The target is a bacterial protein containing a DUF2000 domain, and the binder is an antibody Fv made of two chains, VH and VL. Structures and outcomes alike are computed: a model scores each predicted interface, nothing here is measured, and whether any of these designs really binds is unknown. Residues are numbered sequentially along each chain.

Target: MTTPTRFDWDTKIAVVLRDDLQDWQKLNVTAFTTSGIAATVDGVVGEPYVDGDGTKYLPMFRQPVLVFSADAQRLKTIHERALRRDVIVAIYPEAIFATNNDDDNRATITDVPTDQLVLAGIAVRGDKREVDKVVRGAAMHT

Starting design: VH: QVQLVQSGAEVKKPGSSVKVSCKVSGGNFDIKVVNWVRQAPGQGLEWMGRINTIIDTVNYAQKFQGRVTITADESTSTAYMELSSLRSEDTAVYYCARFFPELNQEIWGQGTMVTVSS VL: DIQMTQSPSSLSASVGDRVTITCQASQDVDDDVNWYQHKPGKAPNLLISDADDLLTGVPSRFSGSGSGTHFTFTISSLQPEDIATYYCQHDAFFTPDTFGQGTKLEIK

Here is the predicted structure of the unmutated complex.
Amino acid sequence: MTTPTRFDWDTKIAVVLRDDLQDWQKLNVTAFTTSGIAATVDGVVGEPYVDGDGTKYLPMFRQPVLVFSADAQRLKTIHERALRRDVIVAIYPEAIFATNNDDDNRATITDVPTDQLVLAGIAVRGDKREVDKVVRGAAMHT
Amino acid sequence: QVQLVQSGAEVKKPGSSVKVSCKVSGGNFDIKVVNWVRQAPGQGLEWMGRINTIIDTVNYAQKFQGRVTITADESTSTAYMELSSLRSEDTAVYYCARFFPELNQEIWGQGTMVTVSS
Amino acid sequence: DIQMTQSPSSLSASVGDRVTITCQASQDVDDDVNWYQHKPGKAPNLLISDADDLLTGVPSRFSGSGSGTHFTFTISSLQPEDIATYYCQHDAFFTPDTFGQGTKLEIK
């Protein structure tokens, strides 16, 4: 029987936003890309919030989401690093700003080679050292 | 202690194929990302390809495109590299390698000598 | 593919010497360059990732630097066990990884 390691100490969640996005785009990219991590990683979401009257609210991530900015070239480098390293990856193709449903969103990239994708952002999760290596050269978003 | 254990040496005729296995053993580790590298006698290291089972992708060096197939079996924690249409210049030691972020180490298999002779 | 050109092809040095090996990429690879040590009869050993990041258990006499197209690998004080062939390797972009041709290091 293995004793669980401390989940929060060994892993990171990072979002990298292209630095020329408008504020609403940055918010939407962050929300969309992290939703896939929340849905697929066991134990990444914590316990429900309960207020002083006993009202329950949905739980949220139990670890920080670190948000970075990068220019288009840096984001492309980060994308390719993510694909060759031991991390899970969510992408936000720029084209989905112009679509309004999941089927159309996914269809924007089905015929696009990986190296020709135009991303507005990316989210990664994995071992903290791997995540740090992936996002190297991006600046914390201010 | 985690190891990458490769299949044994092989002697092959030109025009045939070889399939080298690479098993992750000695820990509770999945395959994830495995690179294949070879070294012919008197030559340098040559990258052949990579499989990433996290995102279900395989990438090949252009030199080997069409002759190499890299696969993985998650149930046995084993990656495979198959090289077809063998030539004498494919005589080499073939390695698999994986980085283990939990250990902050890249671990290599012991190597598999493949000799192609007529 | 991106070519990696090492200099020198071979090198002789004395124990205690500072050893420097360089690697030039045919195009900008950011800092996505790794350095390997390969001793006869053993598998290659990754010493430095991402140009300057020393792997666990690698002695501190090894170091790396560079970005873009020019990279340097240094052994600050050569030890007898450092006899090996050293390779740079890039893993940048959506291109195939490429090793340099190698630098054979010998003791005088």
């Amino acid at each position: 029987m293995t004793t669980p390691t401390r989940f929060d100490w060994d892993t990171k969640i990072a979002v990298v936003l292209r630095d020329d996005l408008q504020d609403w785009q940055k918010l939407n990219v962050t929300a969309f890309t992290t939703s896939g991590i929340a849905a697929t990683v066991d134990g990444v979401v914590g316990e429900p919030y309960v207020d002083g009257d006993g009202t329950k609210y949905l739980p949220m991530f139990r670890q920080p989401v670190l948000v970075f900015s990068a220019d288009a070239q840096r984001l492309k480098t980060i994308h390719e690093r993510a694909l060759r390293r031991d991390v899970i990856v969510a992408i936000y193709p720029e084209a989905i700003f112009a679509t309004n449903n999941d089927d159309d969103n996914r269809a924007t990239i089905t015929d696009v080679p990986t190296d020709q994708l135009v991303l507005a952002g990316i989210a990664v999760r994995g071992d903290k050292r791997e995540v740090d290596k992936v996002v190297r050269g991006a600046a914390m978003h201010t | 202690q985690v190891q990458l254990v490769q299949s044994g040496a092989e002697v092959k005729k030109p025009g045939s194929s070889v399939k080298v296995s690479c098993k992750v053993s000695g820990g509770n580790f999945d395959i994830k990302v495995v690179n294949w590298v070879r070294q012919a006698p008197g030559q340098g290291l040559e990258w052949m390809g990579r499989i990433n089972t996290i995102i279900d992708t395989v990438n090949y060096a252009q030199k080997f495109q069409g002759r190499v197939t890299i696969t993985a079996d998650e149930s046995t924690s084993t990656a495979y590299m198959e090289l077809s249409s063998l030539r004498s210049e494919d005589t080499a030691v073939y390695y698999c390698a994986r980085f283990f972020p939990e250990l902050n180490q890249e671990i290599w298999g012991q190597g598999t000598m493949v000799t192609v002779s007529s | 593919d991106i070519q990696m050109t090492q200099s020198p092809s071979s090198l002789s040095a004395s124990v205690g010497d500072r050893v420097t090996i360089t690697c030039q990429a045919s195009q900008d690879v950011d800092d996505d360059v790794n350095w390997y040590q390969h001793k006869p009869g053993k598998a290659p050993n990754l010493l430095i990732s991402d140009a300057d990041d020393l792997l666990t258990g690698v002695p501190s006499r090894f170091s790396g630097s560079g970005s873009g197209t020019h990279f340097t690998f240094t052994i600050s004080s050569l030890q007898p066990e450092d006899i090996a062939t050293y390779y740079c390797q890039h893993d940048a972009f959506f291109t195939p990884d490429t090793f340099g041709q190698g630098t054979k290091l010998e003791i005088k």

The surface being targeted is rich in positive charge. Arginines and lysines dominate it, with Asp86 as an acidic spot and Leu83 and Ile88 as greasy ones. In the starting model, VL faces the basic side with a cluster of aspartates: Asp30, Asp31 and Asp32 in its first CDR loop, Asp50 and Asp53 around the second, and Asp91 in the third. VL Phe93 and Phe94 lie over the helix residues around Glu80. VH sits nearer Asp86, where its Lys32 and Arg98 form salt bridges, while VH Ile54 and Ile55 cover the target's Ile88 and Leu83. VH Phe99 and Pro101 rest near Glu130.

Each variant below changes one residue in the running best, which at first is the starting design.

## VL F94L

What happens when Phe94, in the third CDR loop of VL, becomes leucine?

The modelled interface improves, and F94L is carried forward. The phenylalanine spreads over the target's Lys76, His79, Glu80, Leu83, Thr114 and Asp115. Leucine keeps the last four of these and gives up Lys76 and His79. So the gain doesn't come from touching more of the target. One possible reading is that a smaller, still greasy side chain fits this mixed patch more comfortably than a broad aromatic ring.

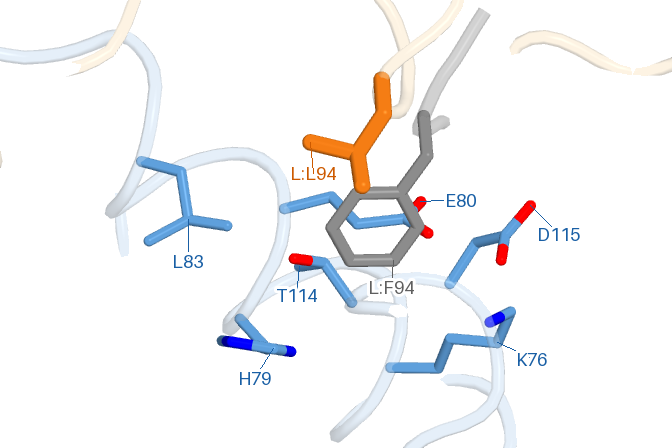
VL F94L, with the old side chain in gray, the new one in orange and the target's Lys76, His79, Glu80, Leu83, Thr114 and Asp115 in blue. Only one of the repeated predictions is pictured each time, with dashes for its possible hydrogen bonds; a bond that most other predictions lack is treated as absent in the text.

## VL D31V

Asp31 is in the first CDR loop of VL, among basic target residues. Can an uncharged valine take its place?

Predicted affinity rises, and D31V joins F94L in the running best. The aspartate makes salt bridges with the target's Arg81 and Arg136. Valine gives up both but still rests against Arg136. Nearby, VL Asp52 picks up a salt bridge with Arg136 and the backbone of VL Asp50 hydrogen-bonds to it, while the salt bridges from Asp32 and Asp50 to that arginine disappear. Perhaps the neighboring aspartates supply enough negative charge here, leaving room for a nonpolar contact.

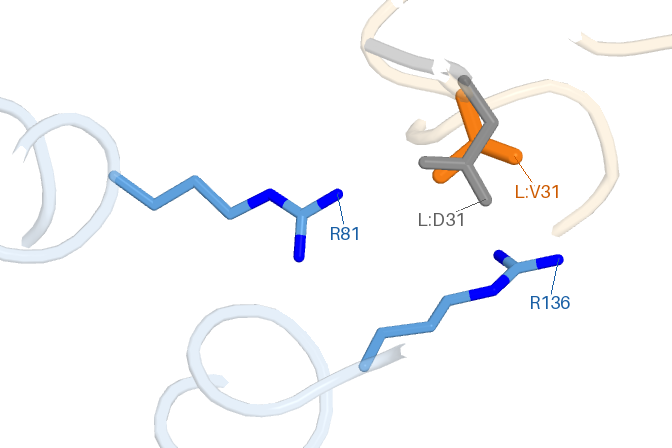
VL D31V, shown with the target's Arg81 and Arg136.

## VL D50N

Asp50, in the second CDR loop of VL, also faces basic residues. Does it need its charge, or will the similarly shaped asparagine do?

The substitution is expected to make little difference, so aspartate stays. Asp50 forms salt bridges with the target's Arg85 and Lys133. Asparagine replaces these with a hydrogen bond to Arg85 and simple contact with Lys133, and the backbone hydrogen bond to Arg136 remains. A polar side chain of the same size probably makes up for much of the lost charge.

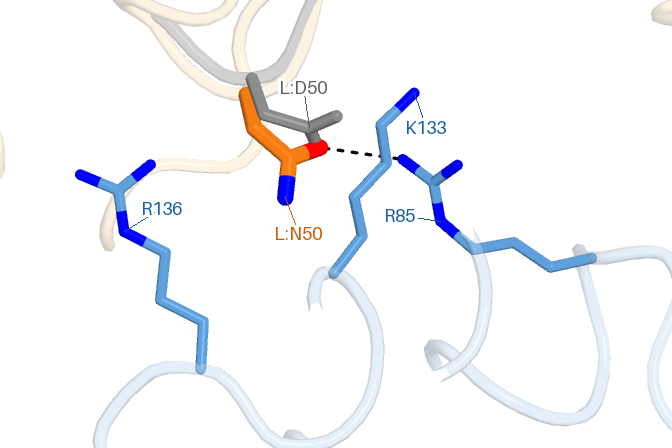
VL D50N, shown with the target's Arg85, Lys133 and Arg136.

## VH F99L

In the third CDR loop of VH, does Phe99 need its aromatic ring, or is leucine enough?

Predicted affinity holds roughly level, and phenylalanine is kept. Phe99 lies against the target's Glu130, whereas leucine only grazes it. The salt bridge between VH Arg98 and the target's Asp86 also drops out of the model. Those losses would suggest a penalty, and the contacts don't explain why none appears.

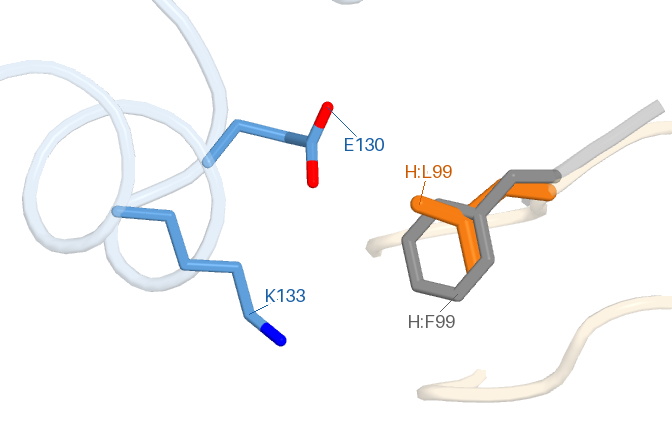
VH F99L, shown with the target's Glu130 and Lys133.

## VH R50N

Arg50, in the second CDR loop of VH, is a basic residue set against a basic one, the target's Arg84. Is the shorter, neutral asparagine a better neighbor?

It is expected to hurt badly, and arginine stays. Despite the matching charges, Arg50 packs along Arg84. Asparagine makes no lasting contact with the target, and VL Asp91 loses its packing on Arg84 too. The likely reason is length: asparagine is too short to replace what the long arginine side chain covers.

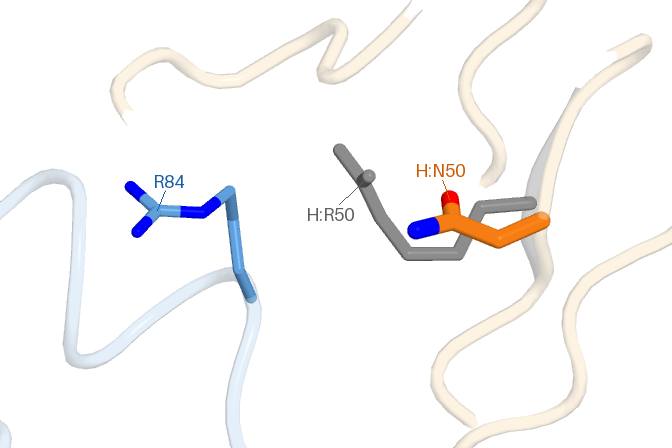
VH R50N, shown with the target's Arg84.

## VH V33Y

Val33, in the first CDR loop of VH, makes only slight contact with the target's Arg84, Arg85 and Asp86. Could a large tyrosine make more of the position?

The modelled interface deteriorates sharply, and valine remains. With tyrosine in place, the model can't settle on a reliable arrangement for the side chain, so no new contact can be read from it. Light contact may look like spare room, but the bulk of tyrosine is probably more than this spot can take.

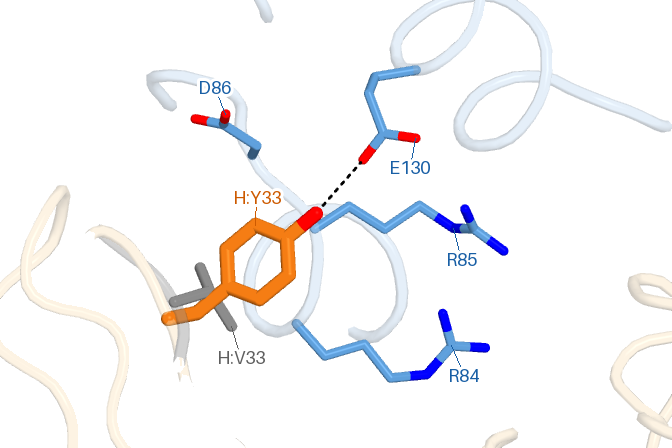
VH V33Y, shown with the target's Arg84, Arg85, Asp86 and Glu130.

## VH I55P

Ile55, in the second CDR loop of VH, covers the target's Leu83. Can proline, also nonpolar, do that job?

Predicted affinity falls steeply, so isoleucine is retained. Proline still touches Leu83, and the damage shows up elsewhere in VH: Lys32 loses its salt bridge with Asp86, and Ile54 loses its contacts with Asp86 and Val87. Proline's rigidity may disturb the way the surrounding loops sit.

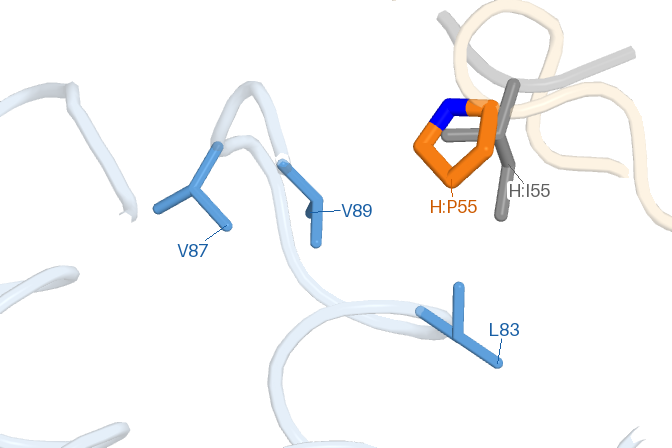
VH I55P, shown with the target's Leu83, Val87 and Val89.

## VL F93P

What if the aromatic Phe93, in the third CDR loop of VL, is replaced by proline?

This one is expected to hurt a great deal, and phenylalanine stays. Phe93 packs against the target's Glu80. Proline keeps that contact and adds Thr77, yet the neighboring VL Leu94 loses its hold on Leu83 and Thr114. A compact, rigid proline seems a poor stand-in for a broad aromatic ring here.

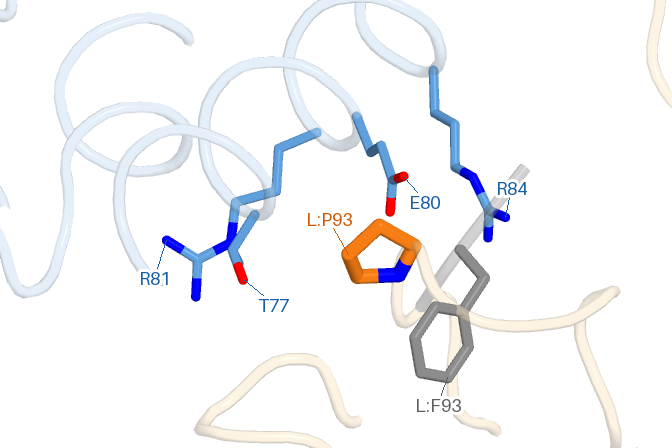
VL F93P, shown with the target's Thr77, Glu80, Arg81 and Arg84.

## VH V33E

Position 33 of VH lies near two target arginines. Would a negatively charged glutamate in place of Val33 pair with them?

The computed result is a large loss, and valine is kept again. Valine's contact with Arg84, Arg85 and Asp86 is slight, and the model finds no dependable placement for glutamate. Glutamate and tyrosine are both larger than valine, so limited space is a plausible common cause. The nearby Asp86 would not welcome another acid either.

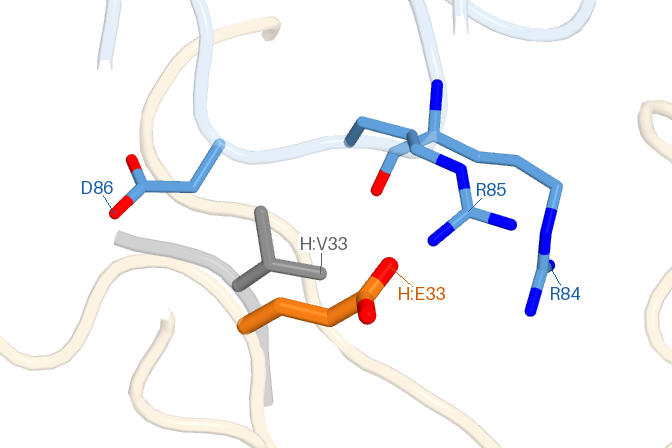
VH V33E, shown with the target's Arg84, Arg85 and Asp86.

## VL D91P

Asp91, in the third CDR loop of VL, pairs with the target's Arg84. What does proline do in its place?

The modelled interface improves, and D91P joins F94L and D31V in the running best. The aspartate has a salt bridge, a backbone hydrogen bond and packing, all with Arg84; proline keeps only the packing. VL Phe93, however, now reaches Leu83 and Arg84. There are costs as well, since VL Asp50 loses its salt bridge with Lys133 and VL Leu94 its contact with Leu83. The extra nonpolar contact from Phe93 may outweigh the lost polar ones.

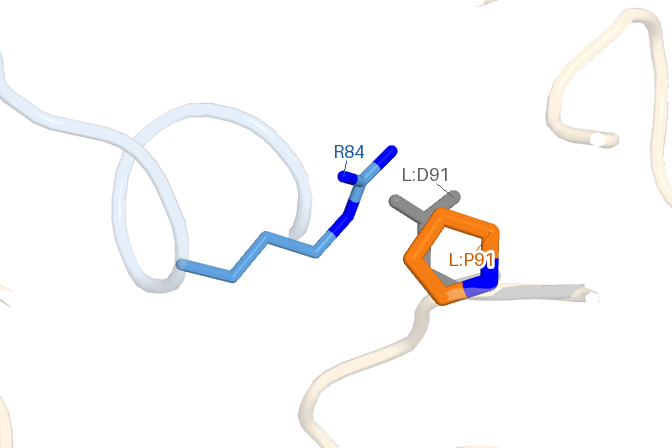
VL D91P, shown with the target's Arg84.

## VL D32W

Asp32 is in the first CDR loop of VL, one residue along from the valine now at 31. Can a large aromatic tryptophan work here too?

Predicted affinity drops heavily, and aspartate stays. Asp32 forms salt bridges with the target's Arg81 and Arg84. Tryptophan can't offer that charge, and its position in the model is unreliable. Loss of charge and excess bulk are both reasonable suspects, and this variant can't separate them.

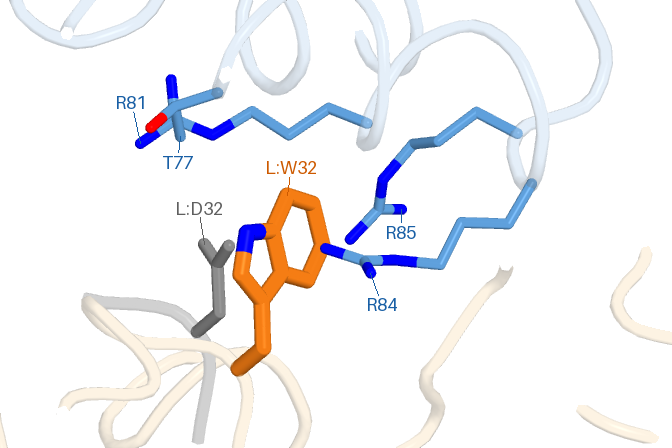
VL D32W, shown with the target's Thr77, Arg81, Arg84 and Arg85.

## VL D30R

What follows from reversing the charge of Asp30, at the start of the same VL loop, with arginine?

The substitution is expected to hurt, though less severely than the worst losses so far, and aspartate is kept. Asp30 makes salt bridges with the target's Arg74 and Arg81. Arginine loses both and places a positive charge close to Arg74, where like charges should repel.

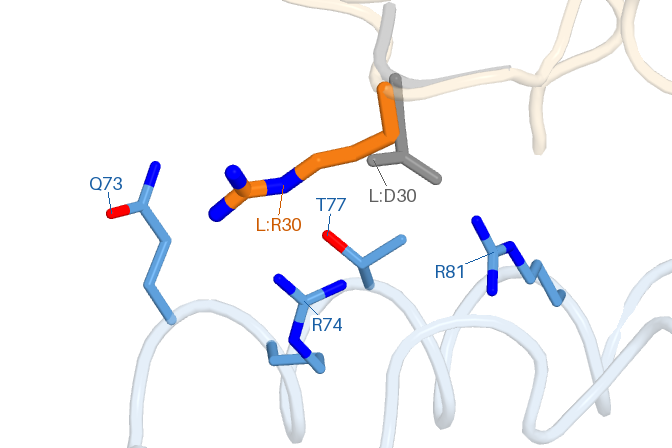
VL D30R, shown with the target's Gln73, Arg74, Thr77 and Arg81.

## VH I55L

Leucine has the same atoms as isoleucine, arranged differently. Does that matter at VH Ile55?

It does in the model, where the interface deteriorates markedly, so isoleucine stays. Leucine still packs on the target's Leu83, and VL Asp50 even regains its salt bridge with Lys133. But VL Phe93 loses its contacts with Glu80 and Arg84. Since proline and leucine both touch Leu83 and both fail to match isoleucine, the exact side-chain shape probably matters here.

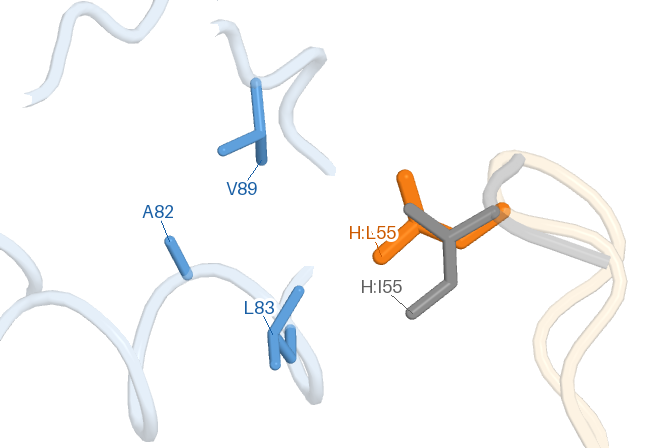
VH I55L, shown with the target's Ala82, Leu83 and Val89.

## VL D30G

Does VL Asp30 contribute something itself, or is it enough to avoid a positive charge there? Glycine, with no side chain to speak of, puts this to the test.

Predicted affinity falls, and aspartate is kept. The salt bridges with Arg74 and Arg81 go, and glycine makes no stable contact with the target. Removing the charge is costly even without introducing repulsion, which suggests that the aspartate's own pairing is useful.

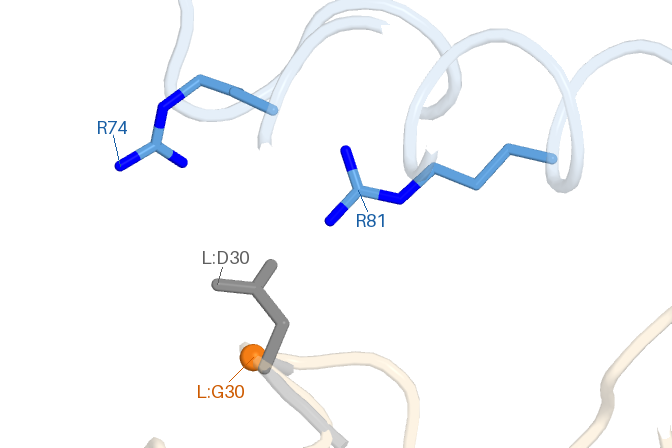
VL D30G, shown with the target's Arg74 and Arg81.

## VH K32D

Lys32, in the first CDR loop of VH, meets the target's acidic Asp86. What if it becomes an aspartate?

The predicted interface is far worse, and lysine stays. Lys32 both packs on Asp86 and forms a salt bridge with it. The new aspartate still touches Asp86, but now as one negative charge beside another. Repulsion in place of attraction is the likely cause.

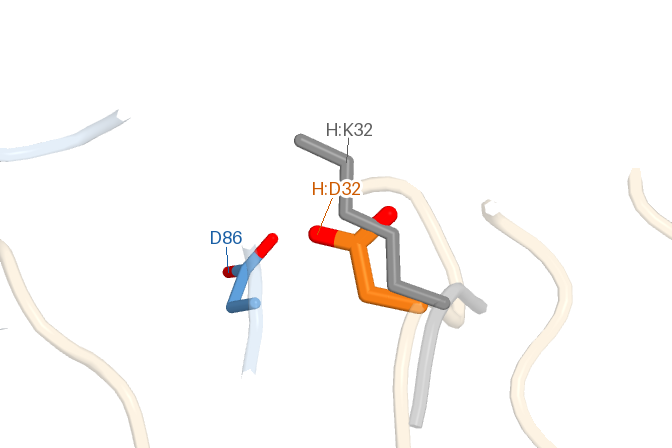
VH K32D, shown with the target's Asp86.

## The final design

The overall best is the starting design with three VL substitutions: F94L, D31V and D91P. It is predicted to be far better than the start, and the model is confident in its interface.

Final design: VH: QVQLVQSGAEVKKPGSSVKVSCKVSGGNFDIKVVNWVRQAPGQGLEWMGRINTIIDTVNYAQKFQGRVTITADESTSTAYMELSSLRSEDTAVYYCARFFPELNQEIWGQGTMVTVSS VL: DIQMTQSPSSLSASVGDRVTITCQASQDVDVDVNWYQHKPGKAPNLLISDADDLLTGVPSRFSGSGSGTHFTFTISSLQPEDIATYYCQHPAFLTPDTFGQGTKLEIK

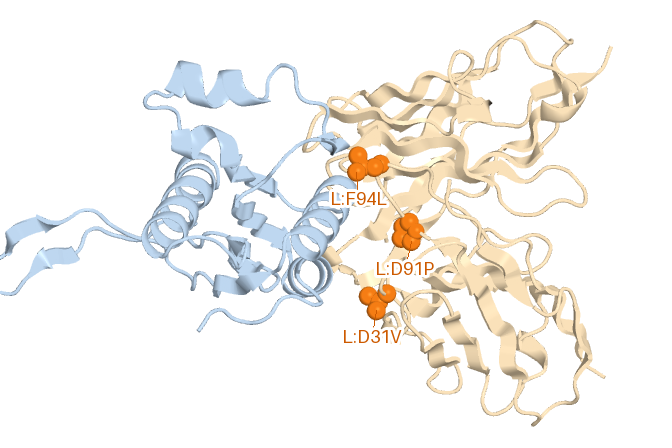
The whole final complex, with the target in pale blue, the binder in pale orange and the changed side chains as orange spheres.

## What this target wants from a binder

The predictions favor acidic side chains facing the basic surface, but only at certain positions. VL Asp30 pairs with Arg74 and Arg81, and neither glycine nor arginine replaces it. VL Asp32 pairs with Arg81 and Arg84, and tryptophan is a poor substitute. At VL 50, asparagine does about as well as aspartate, so a polar group may be enough.

More acid isn't always better. Valine is favored over aspartate at VL 31, and proline at VL 91, each resting against an arginine. Near the target's Asp86 the need reverses: VH 32 calls for a positive charge, and an acid there should be avoided.

The greasy contacts depend on shape. VH 55 favors isoleucine over leucine or proline, VL 93 favors phenylalanine over proline, and VL 94 favors leucine over phenylalanine. VH 99 accepts phenylalanine or leucine about equally. VH 33 is best left as a small valine, since both larger residues tried there do badly.

VH Arg50 clearly beats asparagine, but that comparison predates D91P, and the final model no longer shows a steady contact for it, so its role is less certain. VH Asn52, Ile54, Arg98 and Pro101 and VL Asp53 also touch the target in the final model. None of them was varied, so their importance is only suggested by their contacts.